Engineer: The target is a STAS/SEC14 domain-containing protein from Cytophagales. Its site mixes exposed aromatic and aliphatic side chains with polar and charged ones, across helices and loops. How does a nanobody cover the greasy parts without stranding polar groups away from water?

Target sequence: MQDTFSNKIVNIGYDAKLQIMRINYKGFGVSELYREAVTKSFEIAYKYLCNRWLITQAEFRGVSPQDSHWLTNEWGPYIAAKYKEKGIARRKTAVVKADNVFTDYIAEKVAEGLQNSEECQFFDNEEAALAWLLA

Starting nanobody: QVQLQESGGGLVQAGGSLRLSCAASGTIVSIYPMGWYRQAPGKQREWVAGIVPDGRTGYADFVKGRFTISRDNAKNTVFLQMNSLKPEDTAVYYCNRNDVSPDGGEGPWGKGTQVTVSS

Co-folded model of the target and the binder:
């Protein structure tokens, strides 16, 4: 893993062997930590021009309505425009389901809000997620 | 001004059952994730069960198989059916939305409903 970043709620890195982003949410945090996580995810991804993202959700994570609105109306369109500017294909995001009903529901609602900025699918395990993401 | 009113608690012997109700106003229980939480004296409030708008449910390990969360959208009410109660289930039970915090429900919290399970 290259160019790793970590805060209280996330581990992020670029997997150079598979040419994917690996983003693991590992805890709860306030809005600042969440926005730092998504901002760093894009910074690293853009450095490598990486449009294939793997998200794993090891622990429960919530998104405030304000953060959800910012993601769907500002952050998502912004990163989509940056990829288009470089001629890079639309982002593919594979999400490995948590075993928590709130975490999965929240992630699904965020994915619905980002549907114009990415192609997103949910998987029961990492193996299935990687198979789809690398196809 | 979300108002959540819990009821249905009481004193019950171990092995018994209770059904808790959470009547809501100022919010709609069918469009937000809703949860039941509990707090025993001297302990932190803990999540017990949740229901999301599409009807999926989830449970804490310590109540799985014994408790069932449900809702009646026409009555704007969430329920917790508690079976096979144990003394360690003794706590004040609260309902709340789970839509604004990574840590679970946010205030304001109601008074809750006391559940006391005697051995």
């Amino acid at each position: 893993m290259q160019d790793t970043f970590s805060n209280k709620i996330v581990n992020i890195g670029y997997d150079a062997k598979l040419q994917i982003m690996r983003i693991n949410y590992k805890g709860f945090g306030v809005s600042e930590l969440y926005r730092e996580a998504v901002t760093k995810s894009f910074e690293i991804a853009y450095k490598y021009l990486c449009n294939r993202w793997l998200i794993t959700q090891a622990e429960f994570r919530g998104v405030s309505p304000q953060d959800s609105h910012w993601l769907t109306n500002e952050w998502g369109p912004y990163i989509a425009a940056k990829y288009k500017e470089k001629g890079i294909a639309r982002r593919k995001t594979a999400v490995v389901k948590a075993d928590n009903v709130f975490t999965d529901y929240i992630a699904e609602k965020v994915a619905e809000g980002l549907q114009n900025s990415e192609e997103c699918q949910f998987f029961d395990n990492e193996e299935a997620a990687l198979a789809w993401l690398l196809a | 001004q979300v108002q959540l009113q819990e009821s249905g608690g009481g004193l019950v012997q171990a092995g018994g059952s209770l059904r808790l109700s959470c009547a809501a106003s100022g919010t709609i229980v069918s469009i937000y994730p809703m949860g039941w939480y509990r707090q025993a004296p001297g302990k932190q409030r803990e999540w017990v069960a949740g229901i999301v708008p599409d009807g999926r449910t989830g449970y804490a390990d310590f109540v799985k198989g014994r408790f069932t969360i449900s809702r009646d959208n026409a009555k704007n009410t969430v329920f917790l059916q508690m079976n096979s109660l144990k003394p360690e289930d003794t706590a004040v039970y609260y309902c709340n939305r789970n839509d604004v915090s990574p840590d679970g429900g946010e205030g304001p919290w109601g008074k809750g409903t006391q559940v006391t399970v005697s051995s």

Analyst: That takes a match in both shape and chemistry. All structures and binding outcomes here are computed, and none has been measured. Numbering runs sequentially along each chain, without an antibody scheme.

Engineer: Take V52W in the nanobody's CDR2. The valine rests against the target's V101, F102 and Y105.

Analyst: That is predicted to be severely damaging. The model finds no reliable binding arrangement for the candidate, so there are no new contacts to interpret. Valine probably fits this hydrophobic helical patch closely, leaving no room for an indole.

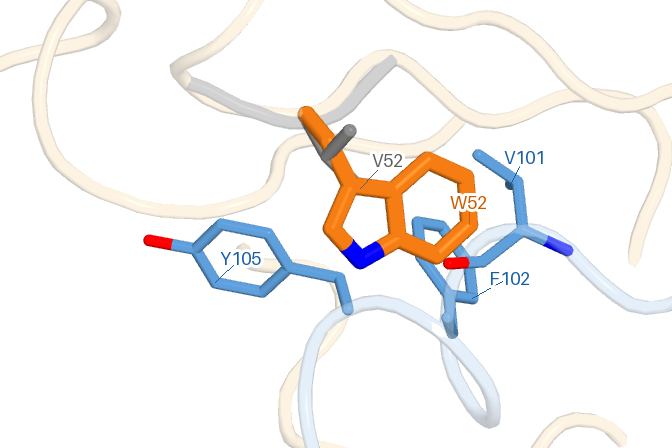
V52W laid onto the earlier pose beside target V101, F102 and Y105, with the old side chain gray, the new one orange and target residues blue. Dashes in these pictures mark polar contacts in a single prediction; the description keeps to bonds found in a majority of the models.

Engineer: What about P102A in CDR3? The nanobody's proline lies against target F28.

Analyst: It is predicted to be neutral, so the starting design remains the current lead. Alanine still meets F28, and the nanobody's V100 gains contact with target S64. The proline ring appears dispensable.

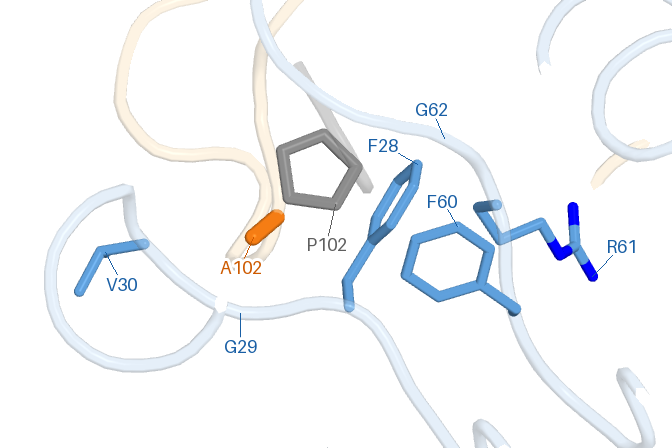
P102A with nearby target residues, including F28, V30 and R61.

Engineer: And D99F, where the CDR3 aspartate only grazes target P65?

Analyst: The prediction is essentially unchanged, and the substitution is not kept. Phenylalanine does settle against P65, as aromatic rings often do with proline, but that added contact brings no evident benefit.

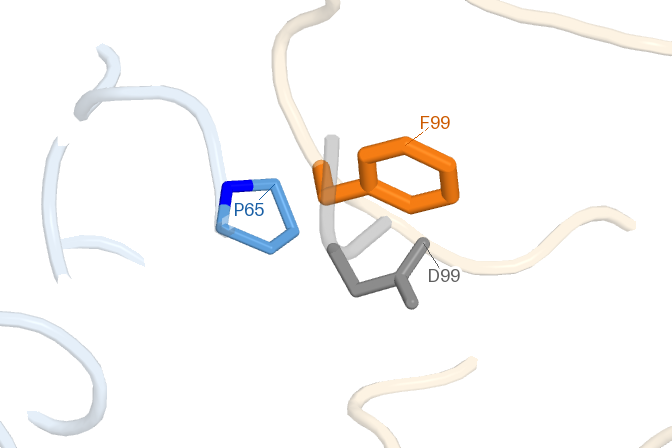
D99F beside target P65.

Engineer: Suppose the nanobody's P102, against target F28, takes a larger ring: P102W.

Analyst: It is predicted to be tolerated, with no gain over the current lead. Tryptophan only brushes F28 and R61 on the target. Since alanine does about as well, this side chain probably contributes little.

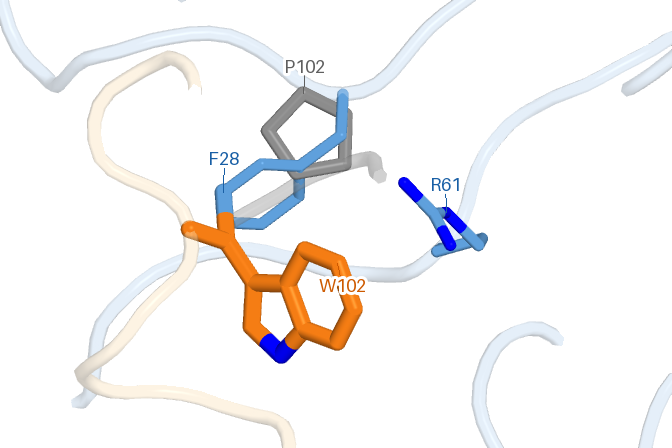
P102W near target F28 and R61, with the old binder laid onto the new pose.

Engineer: In CDR1, P33 touches target F102 and Y105. How does P33A fare?

Analyst: It comes out behind in the prediction. Alanine keeps F102 but loses Y105. The proline ring likely bridges the two aromatics in a way a methyl group cannot, and it may also steady the loop.

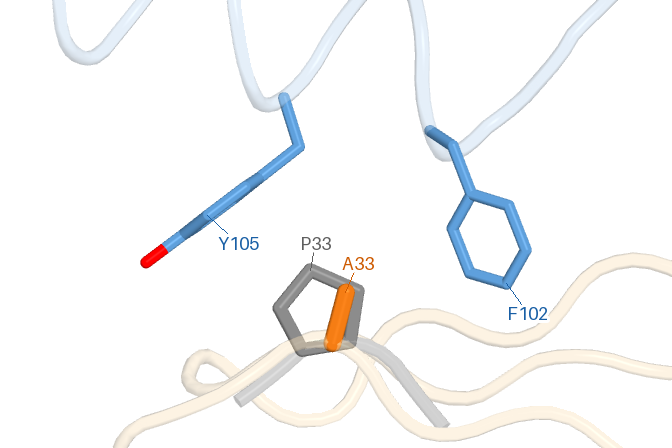
P33A beside target F102 and Y105.

Engineer: Consider N98Y in CDR3. The asparagine sits against target F102.

Analyst: This is predicted to improve binding, and the candidate becomes the current lead. Tyrosine lies against the target's R61, F102 and I106 and hydrogen-bonds to the R61 backbone. The nanobody's V100 also gains contact with target G62 and V63. Tyrosine plausibly suits the spot because its ring covers hydrophobic surface while its hydroxyl can reach a polar partner.

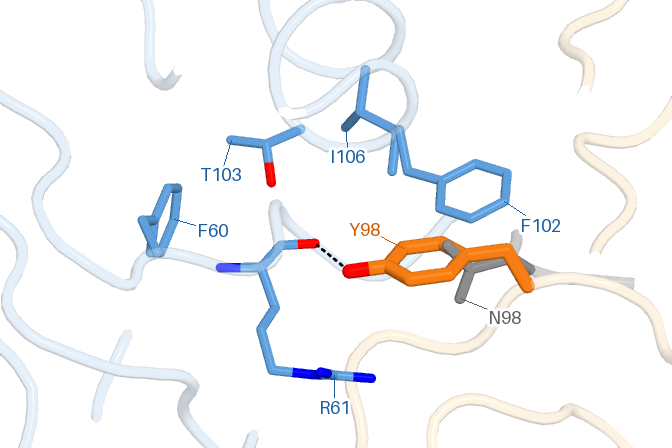
N98Y among target residues including R61, F102 and I106.

Engineer: From that lead, what does Y98K do? It replaces the tyrosine that touches target R61, F102 and I106 and bonds to the R61 backbone.

Analyst: By the model, it is less likely to bind, so tyrosine stays. Lysine reaches the same residues, but the hydrogen bond is gone. A flexible chain is probably a poor substitute for the ring, and a positive charge near R61 may add a cost.

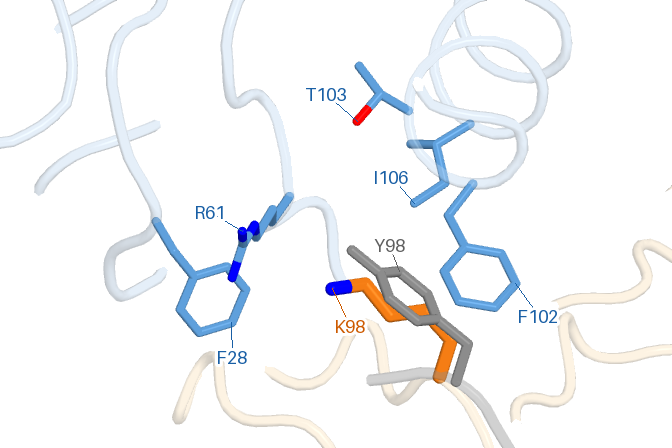
Y98K among target residues including R61, F102 and I106.

Engineer: G104 in CDR3 makes only glancing contact with target R61. What happens with G104R?

Analyst: It is predicted to impair binding, even though arginine finds target F28. The contacts do not explain the loss. Possibly the loop needs glycine's backbone freedom or small size.

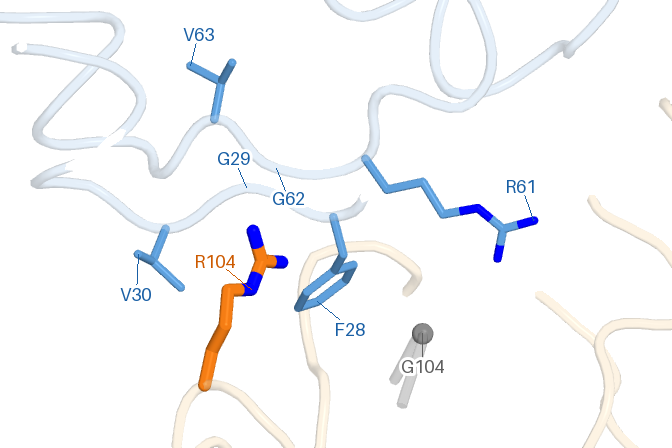
G104R near target residues including F28 and R61, with the old binder laid onto the new pose.

Engineer: How about T57A in CDR2, where threonine skims target V101?

Analyst: The model sees little difference, and the current lead stands. Alanine skims V101 too, which suggests a peripheral position that does not depend on threonine's hydroxyl.

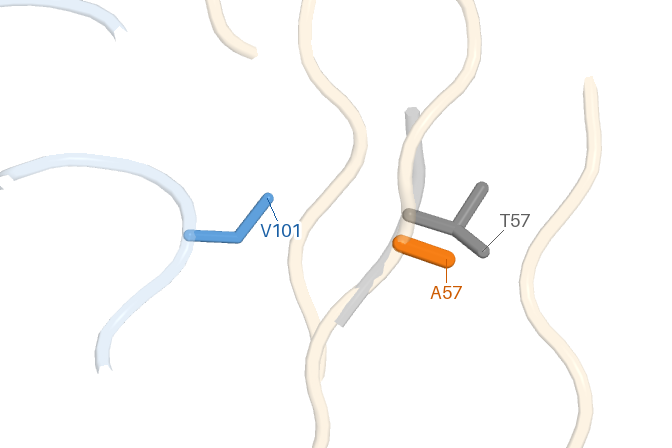
T57A near target V101.

Engineer: G104Q puts an uncharged side chain in place of the glycine at the fringe of target R61. What follows?

Analyst: That is predicted to be deleterious. Glutamine makes no lasting target contact, and the nanobody's V100 loses target G62. With arginine also behind, charge alone is an unlikely explanation. A side chain here may disturb how CDR3 lies.

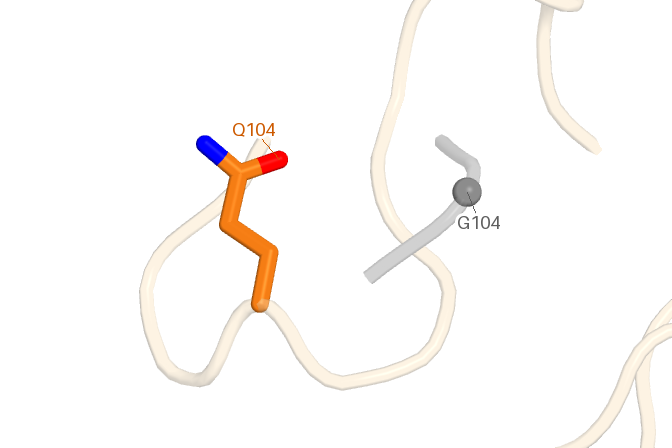
G104Q with the old binder laid onto the new pose and no target residue close enough to draw.

Engineer: In CDR2, P53 leans on target Y105. What is the prediction for P53S?

Analyst: The candidate is far less likely to bind, by the model. Serine still touches Y105 and even hydrogen-bonds to it. I infer that this cannot replace proline's nonpolar ring against the aromatic face, or its restraint on the loop.

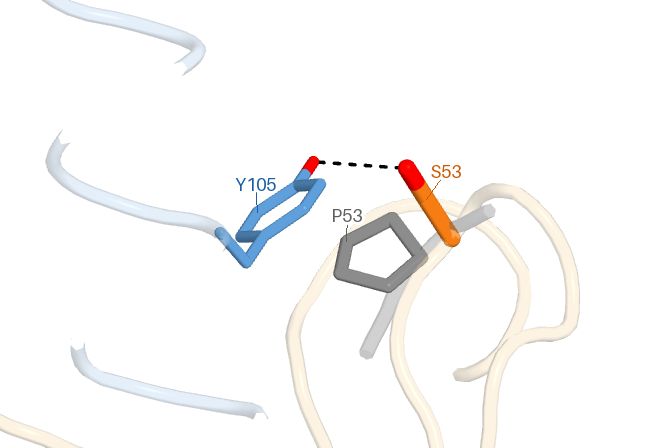
P53S beside target Y105.

Engineer: What of Y98D? The nanobody's tyrosine bonds to the backbone of target R61 and contacts that residue, F102 and I106.

Analyst: It comes out far behind in the prediction. Aspartate forms a salt bridge with R61 and keeps F102, but the backbone bond and I106 contact disappear, and the nanobody's V100 loses target G62 and V63. Pairing charges apparently cannot repay the lost hydrophobic coverage. Tyrosine, which stays, outperforms asparagine, lysine and aspartate here.

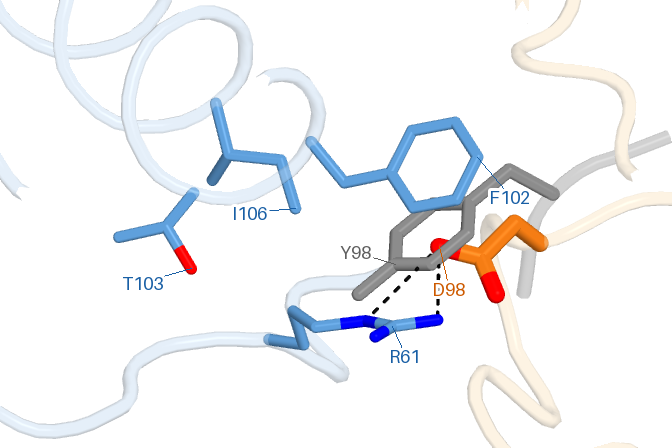
Y98D among target residues including R61, F102 and I106.

Engineer: D54 in CDR2 touches target Y105 and sits near the like charge of target E108. How does D54N do?

Analyst: It is predicted to be neutral and is not carried forward. Asparagine keeps Y105 and removes the like-charge pairing, so any repulsion seems minor. The nanobody's R56, which forms a salt bridge with E108, may already offset it.

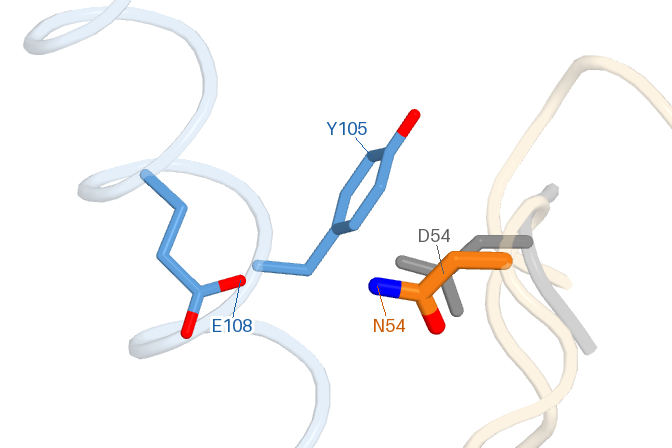
D54N beside target Y105 and E108.

Engineer: And T57R, at the threonine that lightly touches target V101?

Analyst: That is predicted to be tolerated, leaving the current lead in place. Arginine makes the same faint contact. Similar results for small and long side chains suggest this position faces mostly solvent.

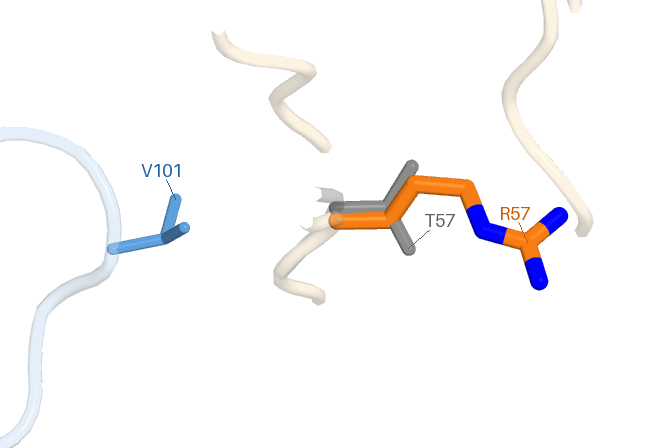
T57R near target V101.

Engineer: In CDR1, M34 has only marginal contact with target F102. What about M34Y?

Analyst: It is predicted to be advantageous and joins Y98 in the current lead. Tyrosine's contact with F102 is just as marginal, so direct contacts do not account for the gain. It might help position the neighbouring loops, but that is conjecture.

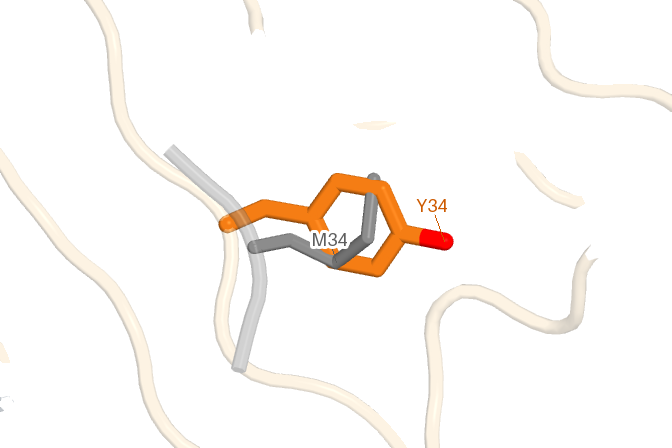
M34Y, with no target residue close enough to draw.

Engineer: Which design is best overall?

Analyst: The one carrying N98Y and M34Y. It comes out far ahead of the start in the prediction, although the modelled interface is only moderately confident. In it, the nanobody's V100 lies against target F28, G62, V63 and S64, and the backbone of its P102 hydrogen-bonds to that of target S31.

Final nanobody: QVQLQESGGGLVQAGGSLRLSCAASGTIVSIYPYGWYRQAPGKQREWVAGIVPDGRTGYADFVKGRFTISRDNAKNTVFLQMNSLKPEDTAVYYCNRYDVSPDGGEGPWGKGTQVTVSS

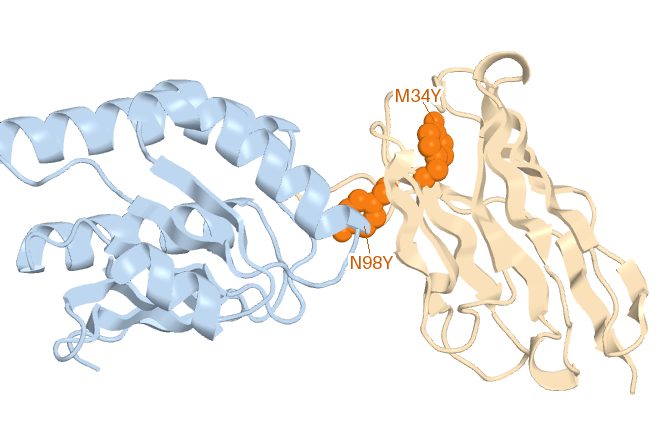
The whole final complex, with the target pale blue, the binder pale orange and the side chains that differ from the start as orange spheres.

Engineer: So what does this target want from a binder?

Analyst: The predictions favor close nonpolar coverage of the target's V101, F102 and Y105. On the nanobody, that means compact valine at 52 and prolines at 33 and 53. Framework W47 against target F102 and the R56 salt bridge to target E108 complete that side, though neither is tested by substitution.

They also favor tyrosine at nanobody position 98, spanning target F102 and I106 and bonding to the R61 backbone, along with tyrosine at 34 and glycine at 104. Nanobody positions 54, 57, 99 and 102 accept the substitutions tried without gaining from them. The things to avoid are great bulk at 52, loss of the proline rings at 33 and 53, long side chains at 104 and charge at 98. At this site, a new hydrogen bond or salt bridge is not predicted to make up for giving up a well-placed ring.